How does a protein grip a surface that is part charged and part greasy? The site in question, on a CDI immunity protein domain-containing protein from Moraxella, sets acidic side chains beside aromatic and aliphatic ones across helices and a loop. Covering the nonpolar groups pays, but stripping water from a charge costs energy unless something replaces it.

The target sequence is: MNTIFNNIDVLDKFSTAKLFFNLVYQDNYFLTVIDYLIDRHGFVSDDIGCVFPDPDSYYEEDHFDGVRFFIGGQELTVSDDEFKNLLYEACEKYNKIHPNYNFFGTEPD

The binder is a nanobody, and it starts as: QVQLQESGGGLVQAGGSLRLSCAGSGRTFNSYRMAWFRQAPGKEREFVSSISVSGEFIVYRDSVKGRFTIARDNAANAVYLQMNSLKPEDTAVYYCAARNISTRKWYWGQGTQVTVSS

Structure prediction before any mutation:
Amino acid sequence: MNTIFNNIDVLDKFSTAKLFFNLVYQDNYFLTVIDYLIDRHGFVSDDIGCVFPDPDSYYEEDHFDGVRFFIGGQELTVSDDEFKNLLYEACEKYNKIHPNYNFFGTEPD
Amino acid sequence: QVQLQESGGGLVQAGGSLRLSCAGSGRTFNSYRMAWFRQAPGKEREFVSSISVSGEFIVYRDSVKGRFTIARDNAANAVYLQMNSLKPEDTAVYYCAARNISTRKWYWGQGTQVTVSS
Repeated sequence: MNTIFNNIDVLDKFSTAKLFFNLVYQDNYFLTVIDYLIDRHGFVSDDIGCVFPDPDSYYEEDHFDGVRFFIGGQELTVSDDEFKNLLYEACEKYNKIHPNYNFFGTEPD
Repeated sequence: QVQLQESGGGLVQAGGSLRLSCAGSGRTFNSYRMAWFRQAPGKEREFVSSISVSGEFIVYRDSVKGRFTIARDNAANAVYLQMNSLKPEDTAVYYCAARNISTRKWYWGQGTQVTVSS
């Protein structure tokens, strides 16, 4: 099975986030998802997602701090610094399999 | 949607500095990833630097790292490129660009000429 995070430790604090990136990689959505997350646009597909707080929401549950990953009933909220590090790490691991991709800059149209 | 106008280009001697500015108009300027690209005569347009909506993620082309600094001022609807230690190889038309994430296309400014003489 093709993954970008291999051998995720069951005690890894970030296991839900790493599994999220593996799932979007396997579904061929990885590049789209990275593009969304760089600019803090949430992504949800079926029962998996990565979402950002909405302080203008009427609903209290949208007023969290940080960034929330979920896979079905599993949920992980990380700090903004942890999110930044996870995103960089995911991109680095993608580049080990697919070298020379520039995630943060793009080719001209 | 968004309209972009570059300024600050000109003629400068090698080793000199220029600061490019990009003024944006439109309702959602603050919701765009911003970038600078450049195009020398007879060459393809190439990436120079980008800055995410929040400023969280900044990227530079390797050949400009340490010499160029990108910044944005969302209150002023502007993005800047500070270019130091300029080389003749930096001569190009510089374009400001805004990333449309929905269409995955760039909205382009008109460009500003930068000429670095030896």

Every structure here is computed, and every effect on binding is a judgment drawn from a model's assessment of the interface, not a measurement. Numbering runs sequentially along each chain rather than following an antibody scheme. Changes are always in the binder, mostly in its loops, CDR1, CDR2 and CDR3. Each trial is compared with the reference, the best design so far. Initially that is the starting nanobody, which the model cannot place on the target with confidence.

## Trial 1: Positions 31 and 99

Q: What happens on changing serine 31 to arginine in CDR1 and arginine 99 to asparagine in CDR3?

A: Predicted affinity falls. The pair moves a positive charge from one loop to another, but neither design settles into a reliable pose, so contacts cannot explain the drop.

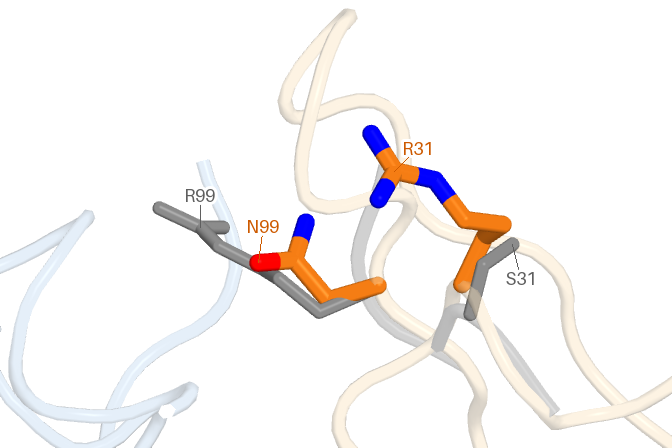
Serine 31 to arginine and arginine 99 to asparagine, with the old binder laid onto the new pose, old side chains gray, new ones orange, and no target residue (blue in these close-ups) near enough to draw. Dashes in these pictures mark polar contacts in a single prediction; the text counts only contacts that most of the models share.

## Trial 2: Positions 33 and 54

Q: What about arginine 33 to glycine in CDR1, with serine 54 to glutamine in CDR2?

A: The calculation disfavors the pair. Glycine gives up a long, charged side chain and frees the backbone, while glutamine extends a polar one. How the binder docks remains uncertain.

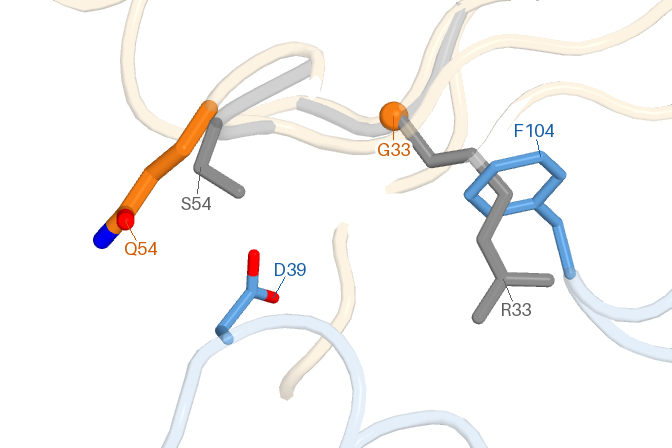
Arginine 33 to glycine and serine 54 to glutamine near target Asp39 and Phe104, with the old binder laid onto the new pose.

## Trial 3: Position 33

Q: How does arginine 33 to asparagine fare alone?

A: By the model, this variant is less likely to bind. Asparagine can still form hydrogen bonds, but it is shorter and neutral. Arginine's reach or charge may matter, though there is no trustworthy pose to show how.

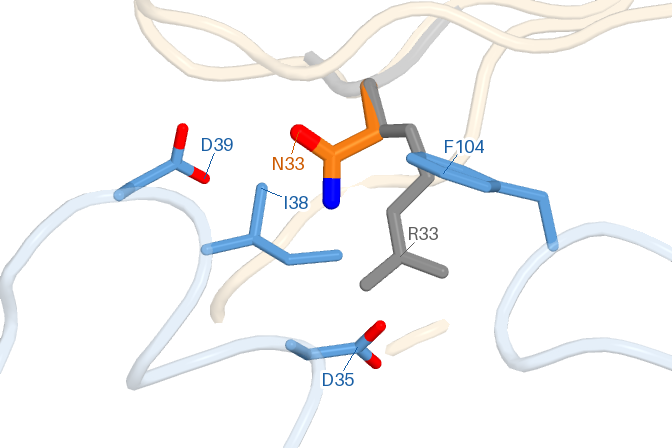
Arginine 33 to asparagine near target Asp35, Ile38, Asp39 and Phe104, with the old binder laid onto the new pose.

## Trial 4: Positions 50 and 56

Q: What follows from serine 50 to aspartate and glutamate 56 to aspartate, both in CDR2?

A: The combination is computed to be unfavorable. It adds one negative charge and shortens another. Extra acid could be unwelcome near an acidic site, but with the binder's placement unresolved, that is a guess.

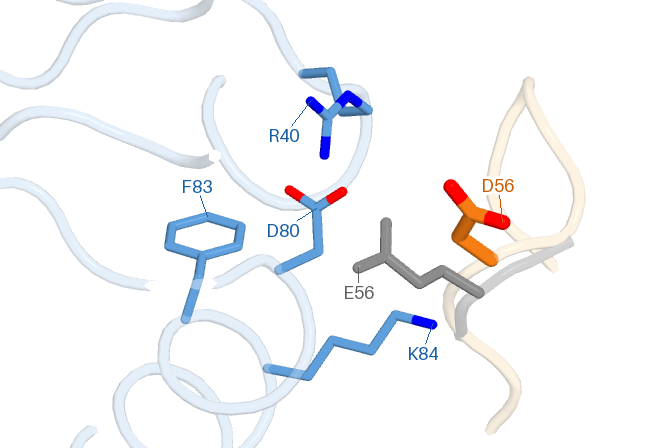
Glutamate 56 to aspartate, with target Arg40, Asp80, Phe83 and Lys84.

## Trial 5: Positions 58 and 104

Q: How does the model take isoleucine 58 to valine in CDR2 and arginine 104 to asparagine in CDR3?

A: Predicted affinity drops. One change trims a methylene group and the other removes a positive charge. No dependable interface emerges to separate their effects.

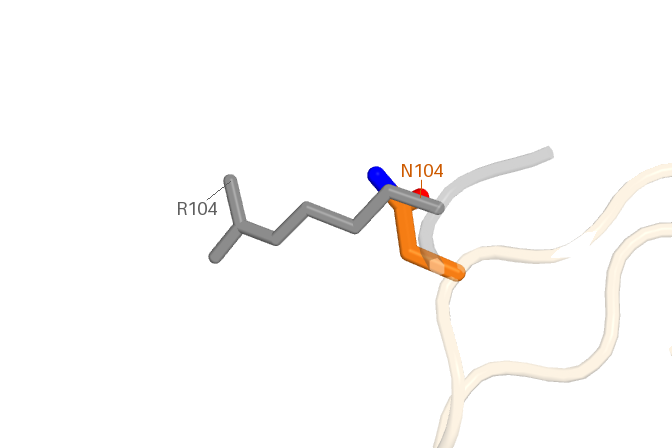
Arginine 104 to asparagine, with the old binder laid onto the new pose and no target residue near enough to draw.

## Trial 6: Positions 57 and 99

Q: Suppose we change phenylalanine 57 to tryptophan in CDR2 and arginine 99 to tyrosine in CDR3?

A: This design is disfavored by the calculation. Large rings offer more surface to bury, but only where they fit, and tyrosine also costs a charge. The pose is still undetermined.

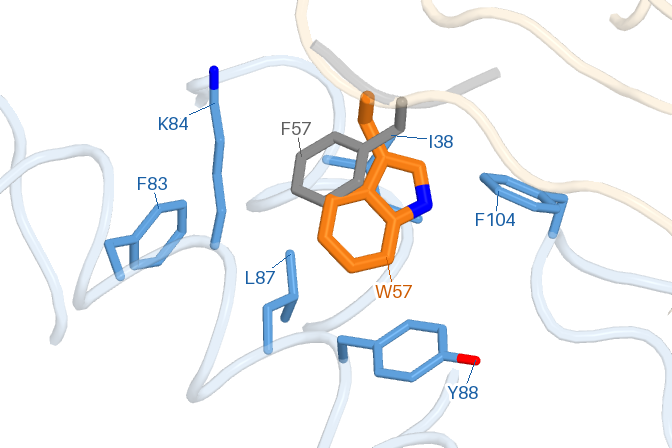
Phenylalanine 57 to tryptophan, with target Ile38, Phe83, Lys84, Leu87, Tyr88 and Phe104.

## Trial 7: Position 52

Q: What does serine 52 to lysine do in CDR2?

A: It makes binding less likely, by the model. Lysine could in principle pair with a target aspartate, yet no convincing arrangement appears. Adding positive charge is evidently not enough.

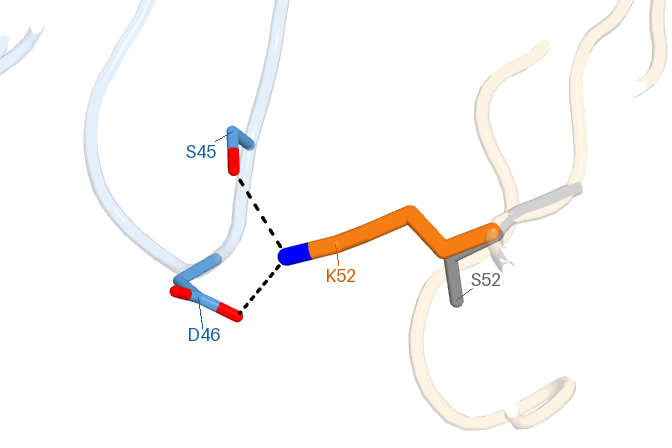
Serine 52 to lysine near target Ser45 and Asp46, with the old binder laid onto the new pose.

## Trial 8: Positions 50 and 52

Q: And serine 50 to arginine together with serine 52 to threonine?

A: The computed effect is unfavorable. Both changes add bulk to CDR2, arginine considerably and threonine by a methyl group. Without a secure pose, the cause stays open.

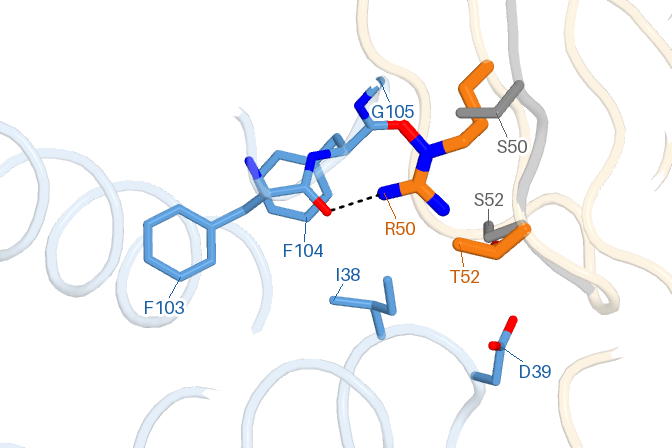
Serine 50 to arginine and serine 52 to threonine, with target Ile38, Asp39, Phe103, Phe104 and Gly105.

## Trial 9: Positions 52 and 58

Q: What comes of serine 52 to arginine with isoleucine 58 to tyrosine?

A: Predicted affinity declines. CDR2 gains a long cation and an aromatic ring, but the model still cannot seat the binder reliably. The starting design remains the reference.

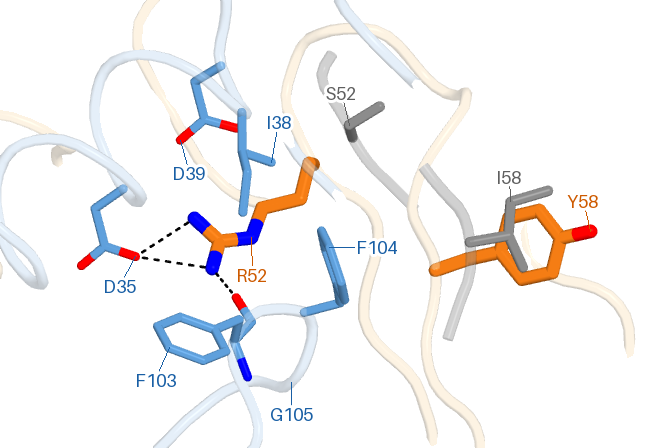
Serine 52 to arginine and isoleucine 58 to tyrosine, with target Asp35, Ile38, Asp39, Phe103, Phe104 and Gly105.

## Trial 10: Positions 59 and 106

Q: What is the effect of valine 59 to methionine in CDR2 and tryptophan 106 to serine in CDR3?

A: Predicted affinity rises sharply, and this design becomes the reference. For the first time, the model places the binder with confidence. Its Met59 rests against target Tyr88 and Phe103, while its Ser106 just grazes target Phe104 and Thr106.

Flexible, nonpolar methionine suits aromatic neighbors, and removing tryptophan's bulk may let the target's loop approach. Either could be responsible, since the changes arrive together.

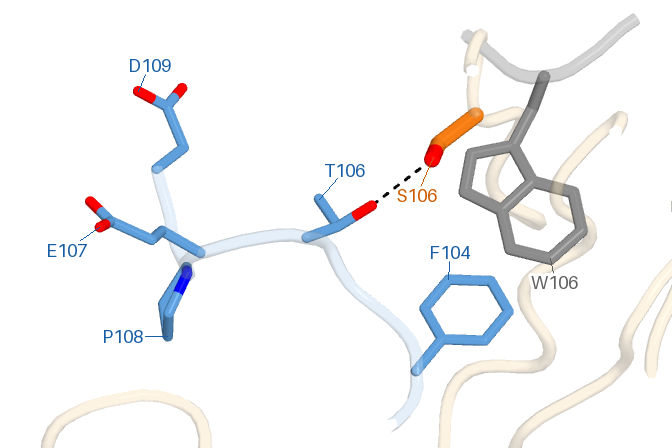
Tryptophan 106 to serine, with target Phe104, Thr106, Glu107, Pro108 and Asp109.

## Trial 11: Positions 33 and 57

Q: On this reference, what happens with arginine 33 to asparagine and phenylalanine 57 to leucine?

A: The calculation strongly disfavors them, and the well-defined pose is lost. In the reference, binder Arg33 forms salt bridges with target Asp35 and Asp39, hydrogen bonds to the backbone of target Asp35, Phe103 and Phe104, and lies against target Ile38 and Phe104. Binder Phe57 covers target Ile38, Leu87 and Tyr88.

Asparagine lacks the charge and length for that network, and leucine offers less surface than a ring. Trial 3 casts suspicion on the loss of arginine, but both changes may contribute.

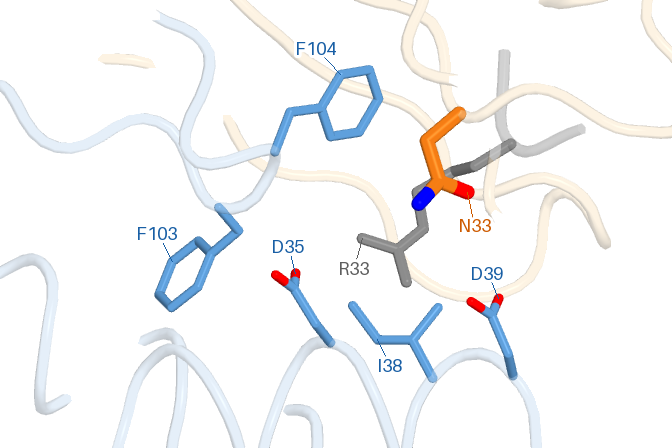
Arginine 33 to asparagine, with target Asp35, Ile38, Asp39, Phe103 and Phe104.

## Trial 12: Position 52

Q: How about serine 52 to asparagine?

A: By the model, the binder is now more likely to bind, and the change joins the reference. Ser52 only brushed target Ile38 and Asp39. Asn52 nestles against that isoleucine and hydrogen bonds to its backbone.

The amide probably has just the reach that serine lacks. Lysine, arginine and threonine would present different geometry, although they were tried before a stable pose existed, the last two alongside other changes.

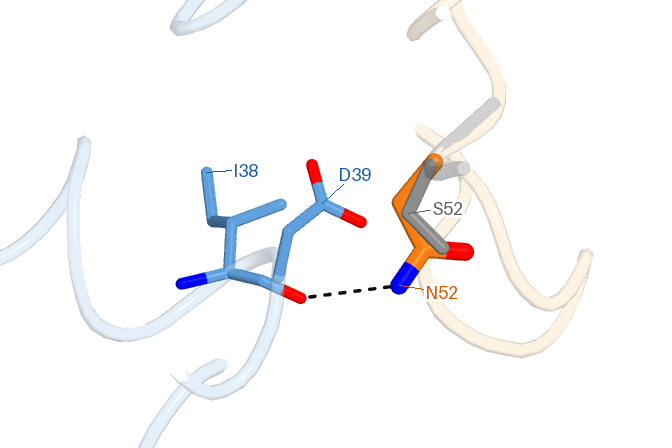
Serine 52 to asparagine, with target Ile38 and Asp39.

## Trial 13: Positions 50 and 99

Q: What do serine 50 to lysine and arginine 99 to isoleucine do?

A: Predicted affinity falls steeply, and the docking becomes uncertain again. In the reference, binder Ser50 sits against target Phe104. Binder Arg99 forms a salt bridge with target Asp35 and lies along target Phe104 and Gly105.

Isoleucine cannot make that salt bridge, and lysine may crowd the phenylalanine. The blame cannot be divided, but both readings fit the earlier setbacks, when position 50 became larger and charged or position 99 became neutral.

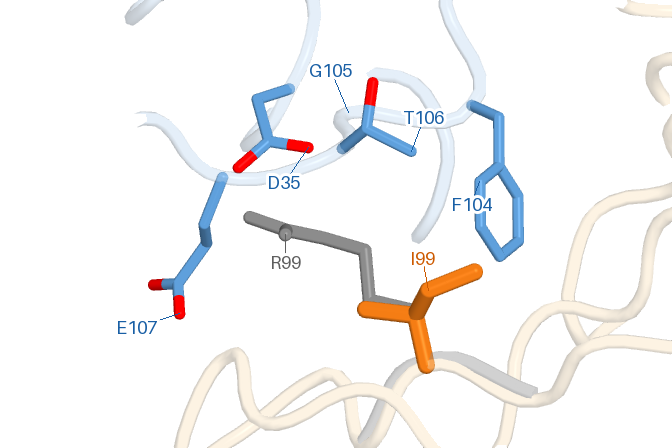
Arginine 99 to isoleucine, laid onto the earlier design's pose, with target Asp35, Phe104, Gly105, Thr106 and Glu107.

## Trial 14: Positions 34 and 57

Q: What about methionine 34 to leucine in CDR1 and phenylalanine 57 to tyrosine?

A: The pair is computed to be unfavorable. Binder Leu34 skims target Phe104, as methionine did. Binder Tyr57 keeps the contacts with target Ile38, Leu87 and Tyr88 and adds Lys84. Elsewhere, the binder gains hydrogen bonds from Asn52 to target Asp39 and from the Glu56 backbone to target Lys84, and its Ser106 presses closer to target Phe104.

These added contacts do not explain the decline. Burying tyrosine's hydroxyl might carry a cost, or leucine might disturb the nanobody's own packing.

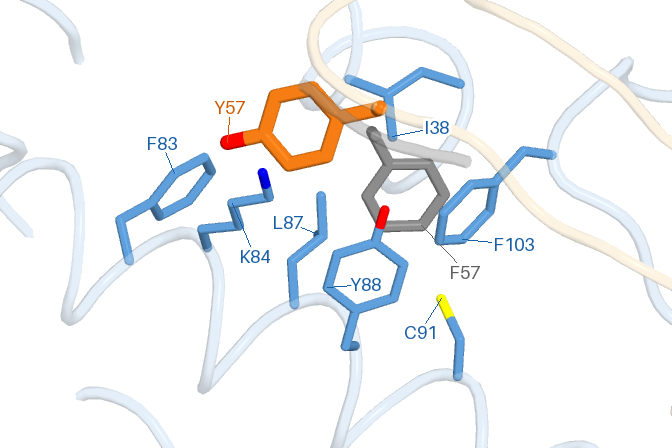
Phenylalanine 57 to tyrosine, with target Ile38, Phe83, Lys84, Leu87, Tyr88, Cys91 and Phe103.

## Trial 15: Positions 102 and 106

Q: How do serine 102 to threonine and serine 106 to valine, both in CDR3, fare?

A: The calculation favors them, and both enter the reference. Binder position 102 makes no lasting contact with the target before or after. At binder position 106, serine's glancing touch on target Phe104 gives way to valine packed against target Thr106.

Valine may strike a balance, offering more nonpolar surface than serine without tryptophan's bulk. The binder's Thr102 could also help by shaping CDR3, so neither change gets sole credit.

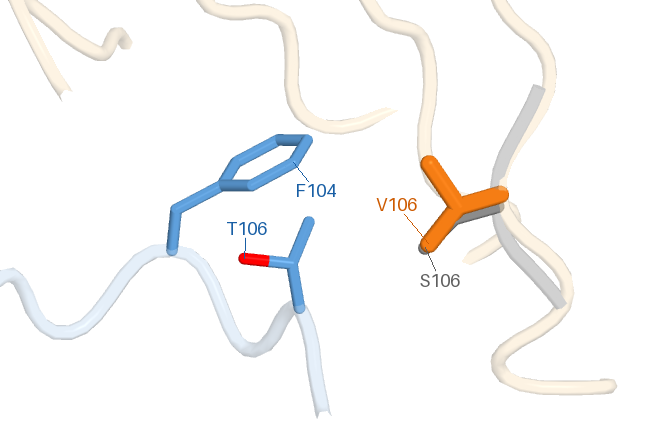
Serine 106 to valine, with target Phe104 and Thr106.

## Trial 16: Positions 33 and 53

Q: What results from arginine 33 to leucine with valine 53 to isoleucine in CDR2?

A: The design is far less likely to bind, by the model, and no longer holds a clear pose. Leucine is nonpolar and cannot replace binder Arg33's salt bridges to target Asp35 and Asp39 or its hydrogen bonds to the target backbone.

Binder Val53 had touched target Asp39 and hydrogen bonded to it through its own backbone. Isoleucine could keep that bond in principle, so losing arginine is the likelier cause, though this pair does not isolate it.

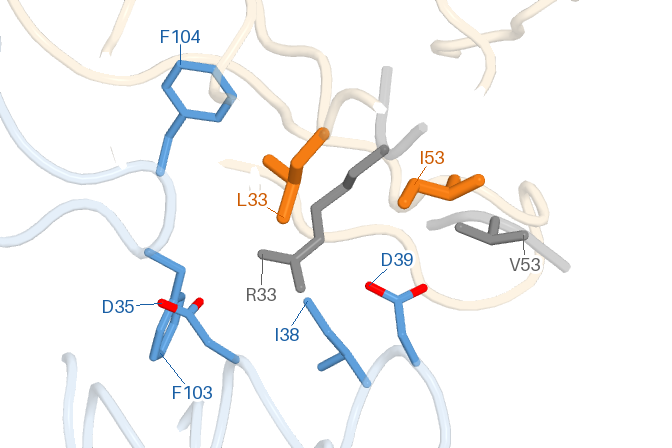
Arginine 33 to leucine and valine 53 to isoleucine, with target Asp35, Ile38, Asp39, Phe103 and Phe104.

## The resulting design

The best design overall comes from trial 15. Relative to the start, it carries serine 52 to asparagine, valine 59 to methionine, serine 102 to threonine and tryptophan 106 to valine. Its predicted affinity is far higher, and its interface is modelled with confidence.

Its sequence is: QVQLQESGGGLVQAGGSLRLSCAGSGRTFNSYRMAWFRQAPGKEREFVSSINVSGEFIMYRDSVKGRFTIARDNAANAVYLQMNSLKPEDTAVYYCAARNITTRKVYWGQGTQVTVSS

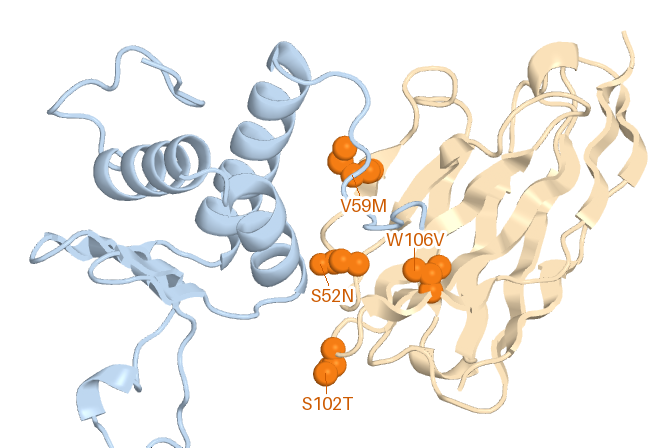
The whole final complex, with the target pale blue, the binder pale orange and side chains that differ from the start as orange spheres.

## What this target wants

The predictions favor well-placed arginines against the target's Asp35 and Asp39. Binder Arg33 bridges both and also bonds to the target backbone, while binder Arg99 joins it at Asp35. Every design that replaces either one is disfavored.

Target Phe104 is the center of the packing. Both arginines surround it, along with the binder's small Ala35, Ser50 and Ala97 and its framework Phe37. Nearby, a compact nonpolar side chain such as binder Val106 suits target Thr106, and the binder's framework Phe47 meets target Asn102.

Along the helices, the model favors phenylalanine at binder position 57, over target Ile38, Leu87 and Tyr88, and asparagine at 52, reaching the backbone of target Ile38. Binder Val53 and Ile101 lie against target Asp39. Backbone hydrogen bonds secure CDR2, from binder Val53 to target Asp39 and from binder Glu56 and Ile58 to target Tyr88. Binder Met59 arrives with the largest gain but is not among the final design's main contacts, so its role is less certain.

The calculations argue against bulky or charged residues at binder positions 50 and 52, tryptophan at 106, and replacing Phe57, though most of that evidence comes from paired changes. They favor charge and bulk where the target has a matching partner, and they do not reward extra contacts for their own sake.